Client: My target is a NifB/NifX family molybdenum-iron cluster-binding protein: MALRVMKIALPETGGIVSGPGEAEMVRIYETEPSISIIEQYENPALTAPSARGIWMLRSALDRGASTIIVSGIGSHAFEFLEGKGDLYIAAGMGIEEAVENFKSGKLPKLDHPNHQSDHSHNNEQ

My starting nanobody is: QVQLQESGGGLVQPGGSLRLSCAASGLTVSFFGMSWYRQAPGKERELVATTLSGIDYIQYADSVKGRFTISRDNAKNTVSLQMNSLKPEDTAVYYCNLFTVRGGRPYNYWGQGTQVTVSS

Modelled complex:
Amino acid sequence: MALRVMKIALPETGGIVSGPGEAEMVRIYETEPSISIIEQYENPALTAPSARGIWMLRSALDRGASTIIVSGIGSHAFEFLEGKGDLYIAAGMGIEEAVENFKSGKLPKLDHPNHQSDHSHNNEQ
Amino acid sequence: QVQLQESGGGLVQPGGSLRLSCAASGLTVSFFGMSWYRQAPGKERELVATTLSGIDYIQYADSVKGRFTISRDNAKNTVSLQMNSLKPEDTAVYYCNLFTVRGGRPYNYWGQGTQVTVSS
Repeated sequence: MALRVMKIALPETGGIVSGPGEAEMVRIYETEPSISIIEQYENPALTAPSARGIWMLRSALDRGASTIIVSGIGSHAFEFLEGKGDLYIAAGMGIEEAVENFKSGKLPKLDHPNHQSDHSHNNEQ
Repeated sequence: QVQLQESGGGLVQPGGSLRLSCAASGLTVSFFGMSWYRQAPGKERELVATTLSGIDYIQYADSVKGRFTISRDNAKNTVSLQMNSLKPEDTAVYYCNLFTVRGGRPYNYWGQGTQVTVSS
């Protein structure tokens, strides 16, 4: 069975999976012949005056990476990605653990908005 | 040379309307994320509205949702902010901002600001 080549984006800080609006770096992986890093760049969210997580996600999509592994995501960034890519949650994981868990199908996929109710102050203003 | 020029500010009574415009020269607005910010005396600058180029995405501050509308006119190379049902708390200097990242480099431009005053 031939696996489809895909690109995976992973925002991180100091080797730990991070949020798309807060991460210092973004890593791009390619899945064939094995998962390996093909690019690493400074997160454009850090210079964005607003919509920080969305600028990170746009940078990944522009690089052809439509699979995104993050520590968490706000509702606006989730809505932006809807229909454009797949989102996986690796809260508190180091990069190597997150990639390995993705390979083995252990990372939870986020299929629905998880911030539909506004019971508390949202930091993504 | 890149220049952003805001216009449309002024004095208006509560409940009134104003339309702000930001005309850009030296760049093409359709290549940028476009935002309006405001700063009231003694307060920090805050995001009011933003729209991203090439994608159908708009975000508003909670305090202005349903009253303000951001729009873009690519033919005139402008972005606008329609402000309805204005309140005294909307009094501020309003700034146009264009931002993008190209080839890993940020490009971030600000206008000079236009005053909006809502007072009886």

How does it sit on the target?

Consultant: It has no reliable predicted pose. All structures and binding changes here are computed, and none is confirmed by measurement. Residues are numbered sequentially along each chain, without an antibody scheme, and mutations always refer to the binder.

Client: Is I55Y/Y57E, in CDR2, a gain, a loss or neutral?

Consultant: A predicted loss. It adds a ring at one position and trades a ring for an acid at the other, with no settled pose to explain the result.

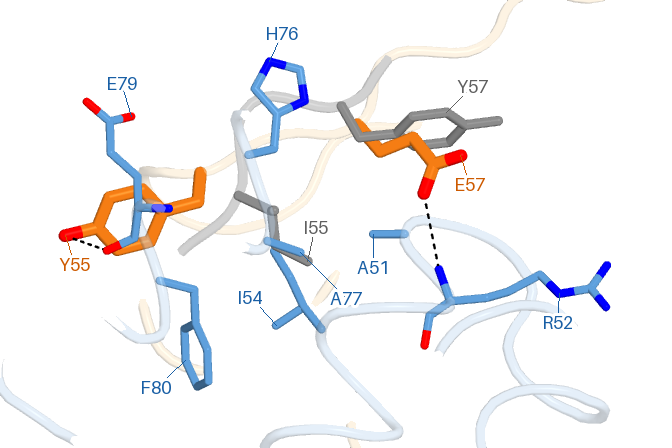
I55Y/Y57E near target I54, H76 and F80, with the old binder overlaid on the new pose; old side chains are gray, new ones orange and target residues blue. Only one of the repeated predictions is pictured each time, with dashes for its possible hydrogen bonds; the text follows the consensus of the predictions, so the two can differ.

Client: How does F32Y, in CDR1, compare with the start?

Consultant: It is predicted to bind worse. The ring gains a hydroxyl, but the binder's placement remains uncertain.

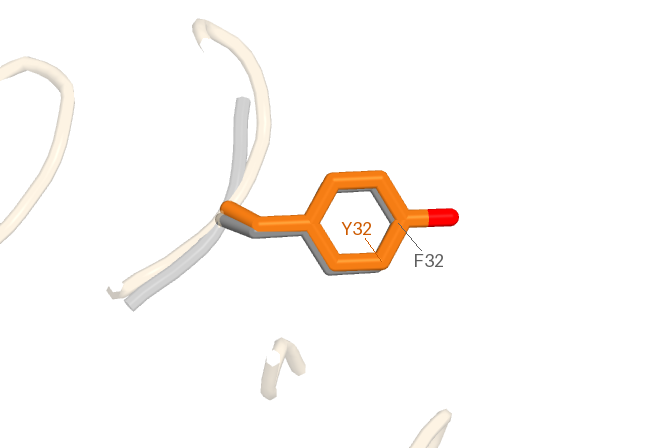
F32Y, with no target residue close enough to draw.

Client: Does S35A/N97L make the binder stickier?

Consultant: No, less sticky in the prediction. Polar side chains in CDR1 and CDR3 turn nonpolar, and no dependable interface emerges.

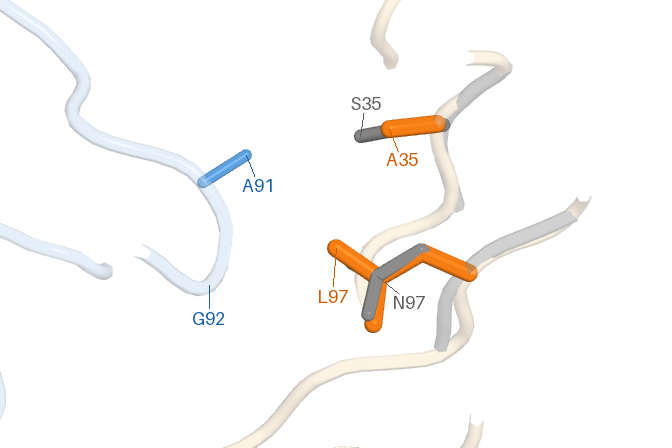
S35A/N97L near target A91 and G92, with the old binder overlaid.

Client: How would you label G33F/T50Y/F99Y?

Consultant: A computed loss. Aromatic bulk added to CDR1 and CDR2, plus a hydroxyl in CDR3, leaves the pose unresolved.

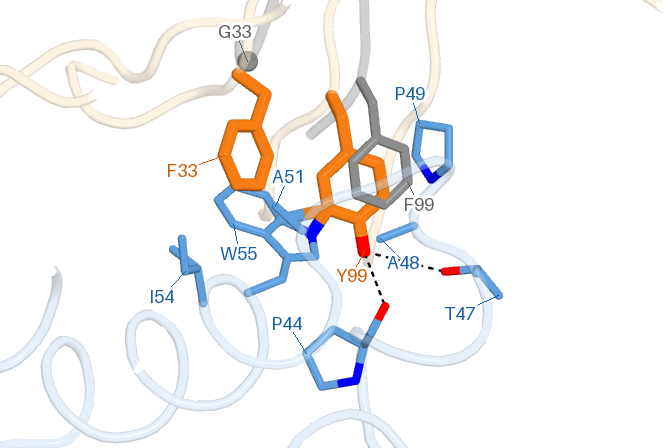
G33F/F99Y near target P44, P49 and W55.

Client: How does Y57F/T100D/V101A compare?

Consultant: Predicted binding is weaker. CDR2 loses a hydroxyl, while CDR3 gains an acid and loses bulk. No trustworthy contacts show which matters.

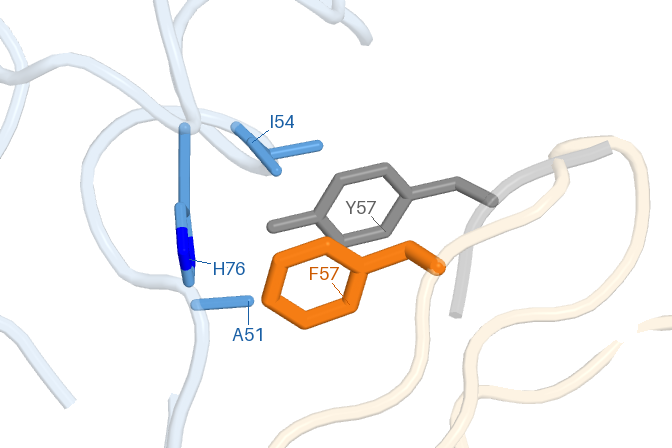
Y57F near target A51, I54 and H76.

Client: Is I55H/Y57W/F99H stickier?

Consultant: No, it is expected to be less sticky. These nitrogen-containing rings could donate hydrogen bonds, but the binder finds no clear site.

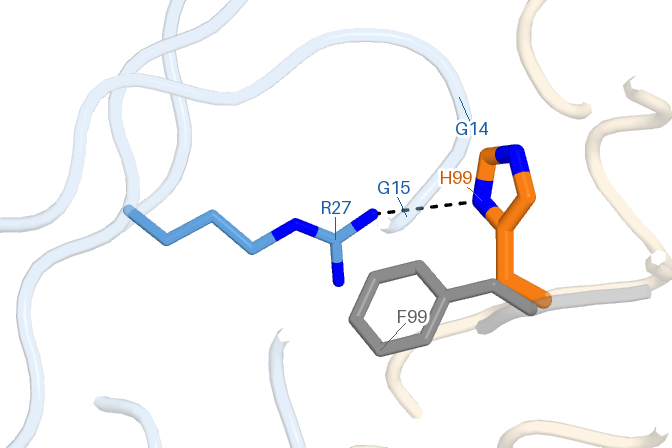
F99H near target G14, G15 and R27, with the old binder overlaid.

Client: Gain, loss or neutral for V101W?

Consultant: A modelled loss. The much larger CDR3 side chain fails to anchor a pose, so the cause is unclear.

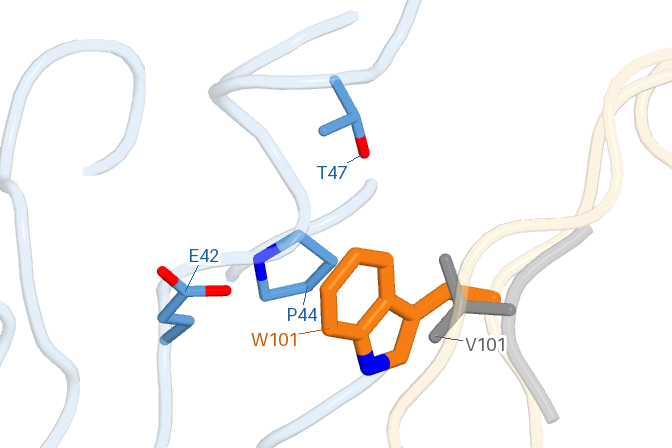
V101W near target E42, P44 and T47.

Client: Where does S53P/N97D stand against the start?

Consultant: It is predicted to bind worse. Proline restricts the CDR2 backbone and aspartate adds charge to CDR3, again without a credible pose. The start remains the working design.

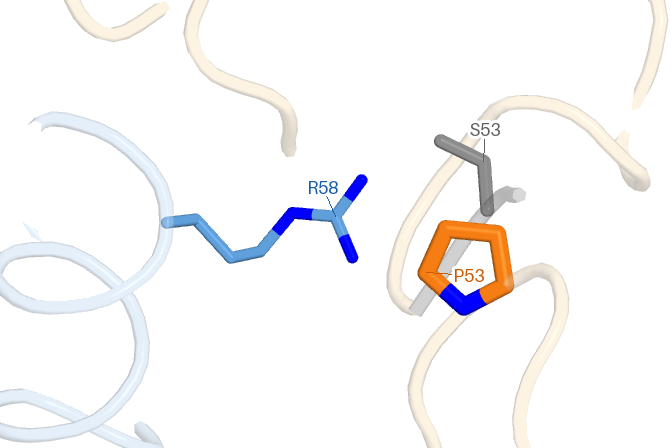
S53P near target R58.

Client: Does I55L/G104S/N108T make it stickier?

Consultant: Yes, far stickier by prediction, and it becomes the working design. A defined pose appears. Binder L55 in CDR2 rests against target I54 and F80, a nonpolar helical patch that suits leucine. In CDR3, S104 meets target Y41, while T108 has no consistent partner. The mutations arrive together, so none earns sole credit.

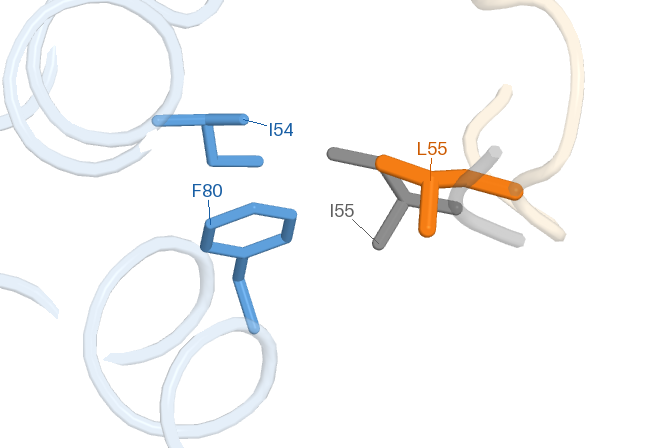
I55L near target I54 and F80, with the old binder overlaid.

Client: How would you label F31A/V101R?

Consultant: A large predicted loss, and the pose dissolves. In the working design, binder F31 lies against target I54, W55 and R58, and binder V101 against target P44 and W55. Shrinking one and charging the other probably undermines the nonpolar packing around that tryptophan.

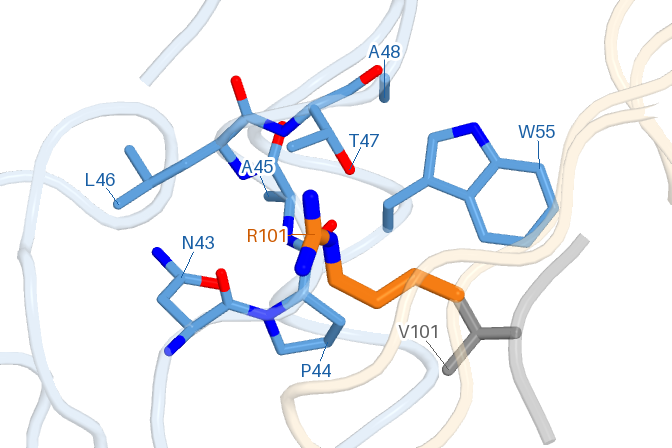
V101R near target P44, T47 and W55, with the mutant overlaid on the earlier pose.

Client: How does G33E compare with the working design?

Consultant: It is predicted to bind far better and is carried forward. Glycine in CDR1 only grazes target W55. Glutamate reaches target P49, S50 and W55, hydrogen bonding to the serine's backbone and side chain and to the tryptophan. The binder's framework L47 also gains contact with target P49, and its Y57 bonds to target S50.

This mutation stands alone, so the credit is its own. The likely reason is that a carboxylate accepts hydrogen bonds from the donors clustered where the target's loop meets its helix.

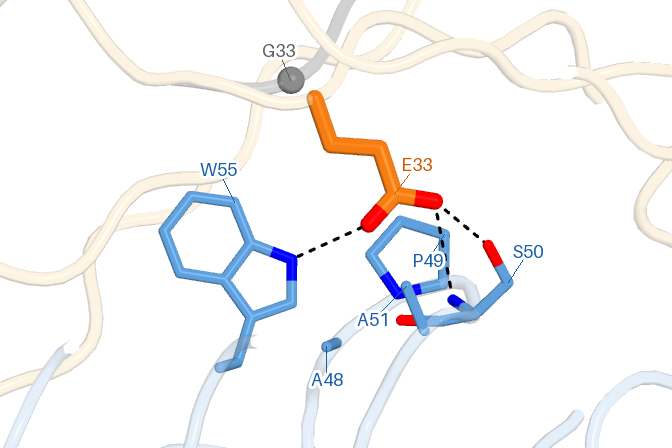
G33E near target P49, S50 and W55.

Client: Is S30T/F31L stickier?

Consultant: Yes, stickier in the model, and it becomes the working design. Binder position 30 makes no lasting contact either way. L31 keeps target W55 and R58 but exchanges I54 for F80, so leucine may fit between these helices better than a flat ring, though it is not tested alone. In CDR3, T100 now meets target W55, G103 shifts its backbone hydrogen bond from target R63 to D62, and S104 loses its bond to target R63.

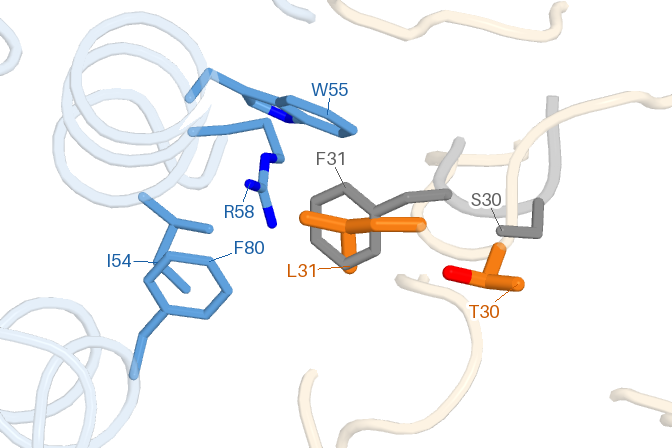
S30T/F31L near target I54, W55, R58 and F80.

Client: Gain, loss or neutral for T100S/V101L/P106G?

Consultant: A predicted loss. Binder S100 only brushes target W55, and G106 nearly lets go of target P44. L101 adds target R58 to valine's contacts. Binder S104 regains its bond to target R63, while G103 loses its bond to target D62. Thinner packing and a floppier CDR3 may outweigh the additions.

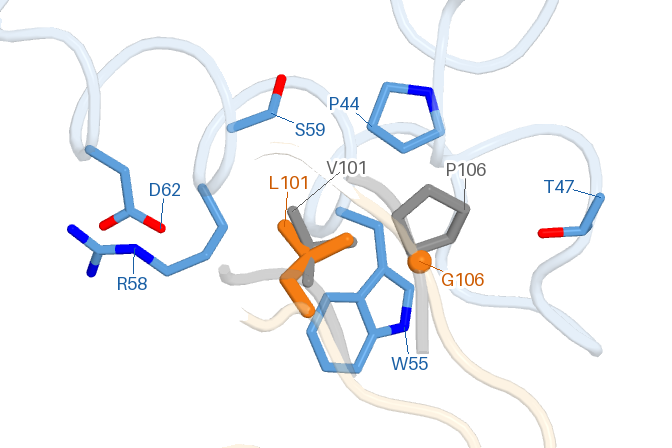
V101L/P106G near target P44, W55 and R58.

Client: How does L31F/L52I/F99R compare?

Consultant: Its predicted binding is far worse. Binder F31 keeps leucine's partners, but I52 loosens contact with target W55. Binder F99 covers target T47, A48, P49 and W55, whereas arginine gives up P49 and hydrogen bonds to target P44 and T47. Binder E33 also loses its bond to the backbone of target S50, and binder L47 leaves target P49. The new bonds apparently cannot make up for the disturbed grip on this loop.

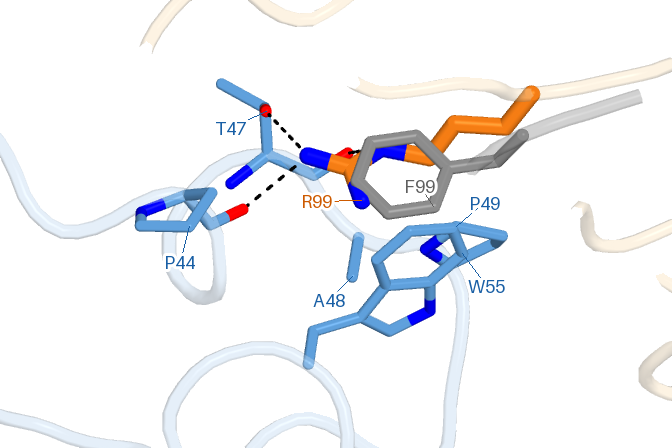
F99R near target P44, T47, P49 and W55.

Client: Does L55I/I58F/F99I make it stickier?

Consultant: No, it is predicted to be far less sticky, with no reliable pose left. In the working design, binder L55 now only skims target I54 and F80, and binder I58 has no regular partner. That makes losing F99's broad ring a plausible cause, though L55I also undoes a mutation from the mutant that first settled the pose.

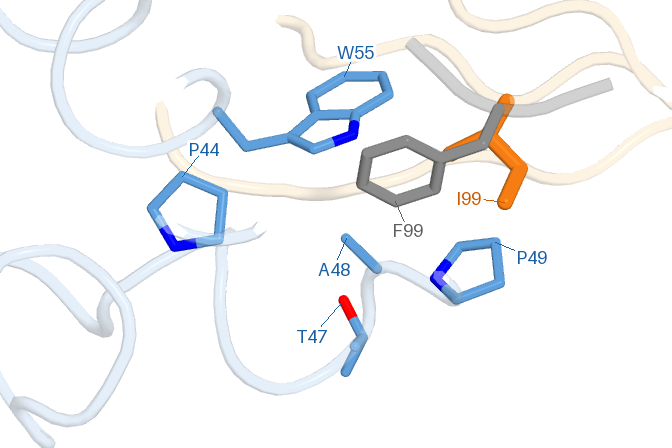
F99I near target T47, A48, P49 and W55.

Client: How would you label T50R/L55E/R105Y?

Consultant: A large computed loss, with a different pose. Binder T50 sits lightly against target P49 and S50, but arginine instead forms a salt bridge with target D62, close to the like charge of target R58. Binder E55 moves to graze target P44 and T47, and Y105 meets target H76, whereas R105 skims target P44. These new contacts seem a poor trade for the old arrangement.

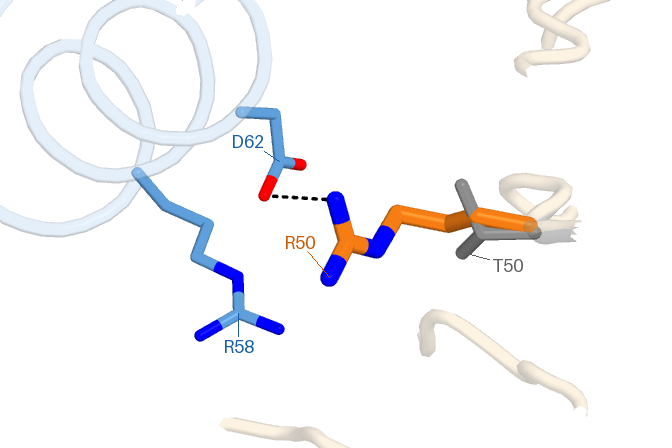
T50R near target R58 and D62, with the old binder overlaid.

Client: Where does T50E/R105T stand against the working design?

Consultant: It is expected to bind far worse. Binder T105 loses arginine's faint contact. Binder E50 hydrogen bonds to target S50, but E33 and Y57 lose their bonds to the backbone of target S50 and A51, respectively, and binder L47 leaves target P49. A second acid may compete with binder E33. Both long, charged replacements for T50 accompany losses, although neither is isolated.

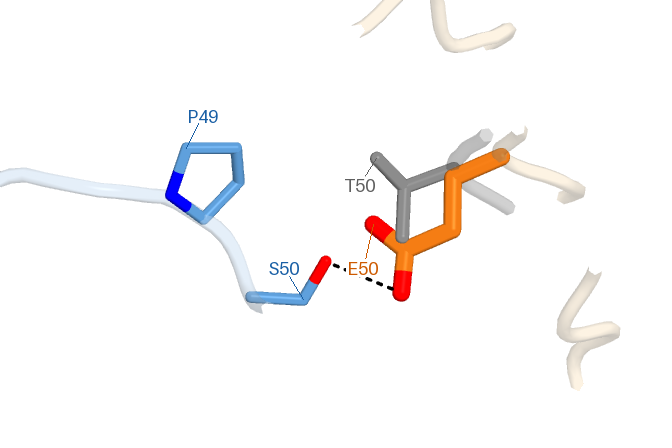
T50E near target P49 and S50.

Client: Is I58L/R102K stickier?

Consultant: No, about equally sticky by prediction, so the working design stays. Binder position 58 remains without a stable contact, and lysine in CDR3 grazes target D62 just as arginine does. Both swaps keep similar chemistry at the margins.

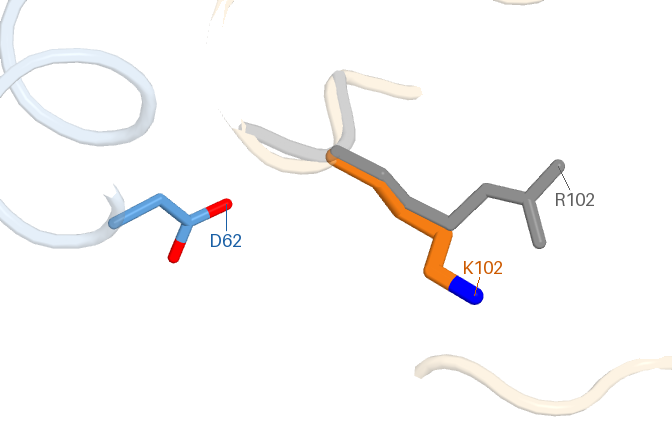
R102K near target D62.

Client: Which design is best overall?

Consultant: The one carrying S30T/F31L/G33E/I55L/G104S/N108T, which has a confidently modelled interface and is predicted to bind far better than the start: QVQLQESGGGLVQPGGSLRLSCAASGLTVTLFEMSWYRQAPGKERELVATTLSGLDYIQYADSVKGRFTISRDNAKNTVSLQMNSLKPEDTAVYYCNLFTVRGSRPYTYWGQGTQVTVSS

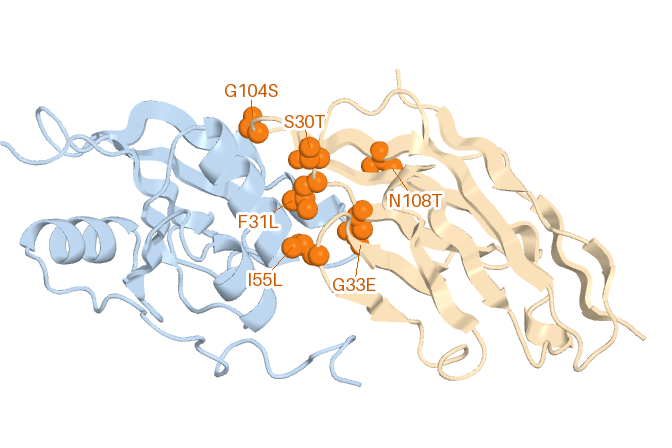
The final complex, with the target pale blue, the binder pale orange and side chains differing from the start as orange spheres.

Client: What does this target want from a binder?

Consultant: The predictions favor surrounding target W55 with largely nonpolar side chains: binder L31, L52, F99, T100 and V101. Aromatic F99 also spans the target's T47 to P49 loop, with binder S35 and L47 against that proline.

The clearest preference is for glutamate at binder position 33, hydrogen bonding to target S50 and W55. Binder Y57 supports it by bonding to target S50 and A51. Along CDR3, V101 and P106 rest on target P44, S104 meets target Y41, and G103's backbone bonds to target D62.

The predictions disfavor long, charged residues at binder positions 50, 99 and 101, replacing the ring at 99, and trimming side chains at 31, 100 or 106, though those warnings come from combined mutations. They favor preserving the fit around target P49, S50 and W55 over adding a hydrogen bond or salt bridge at its expense.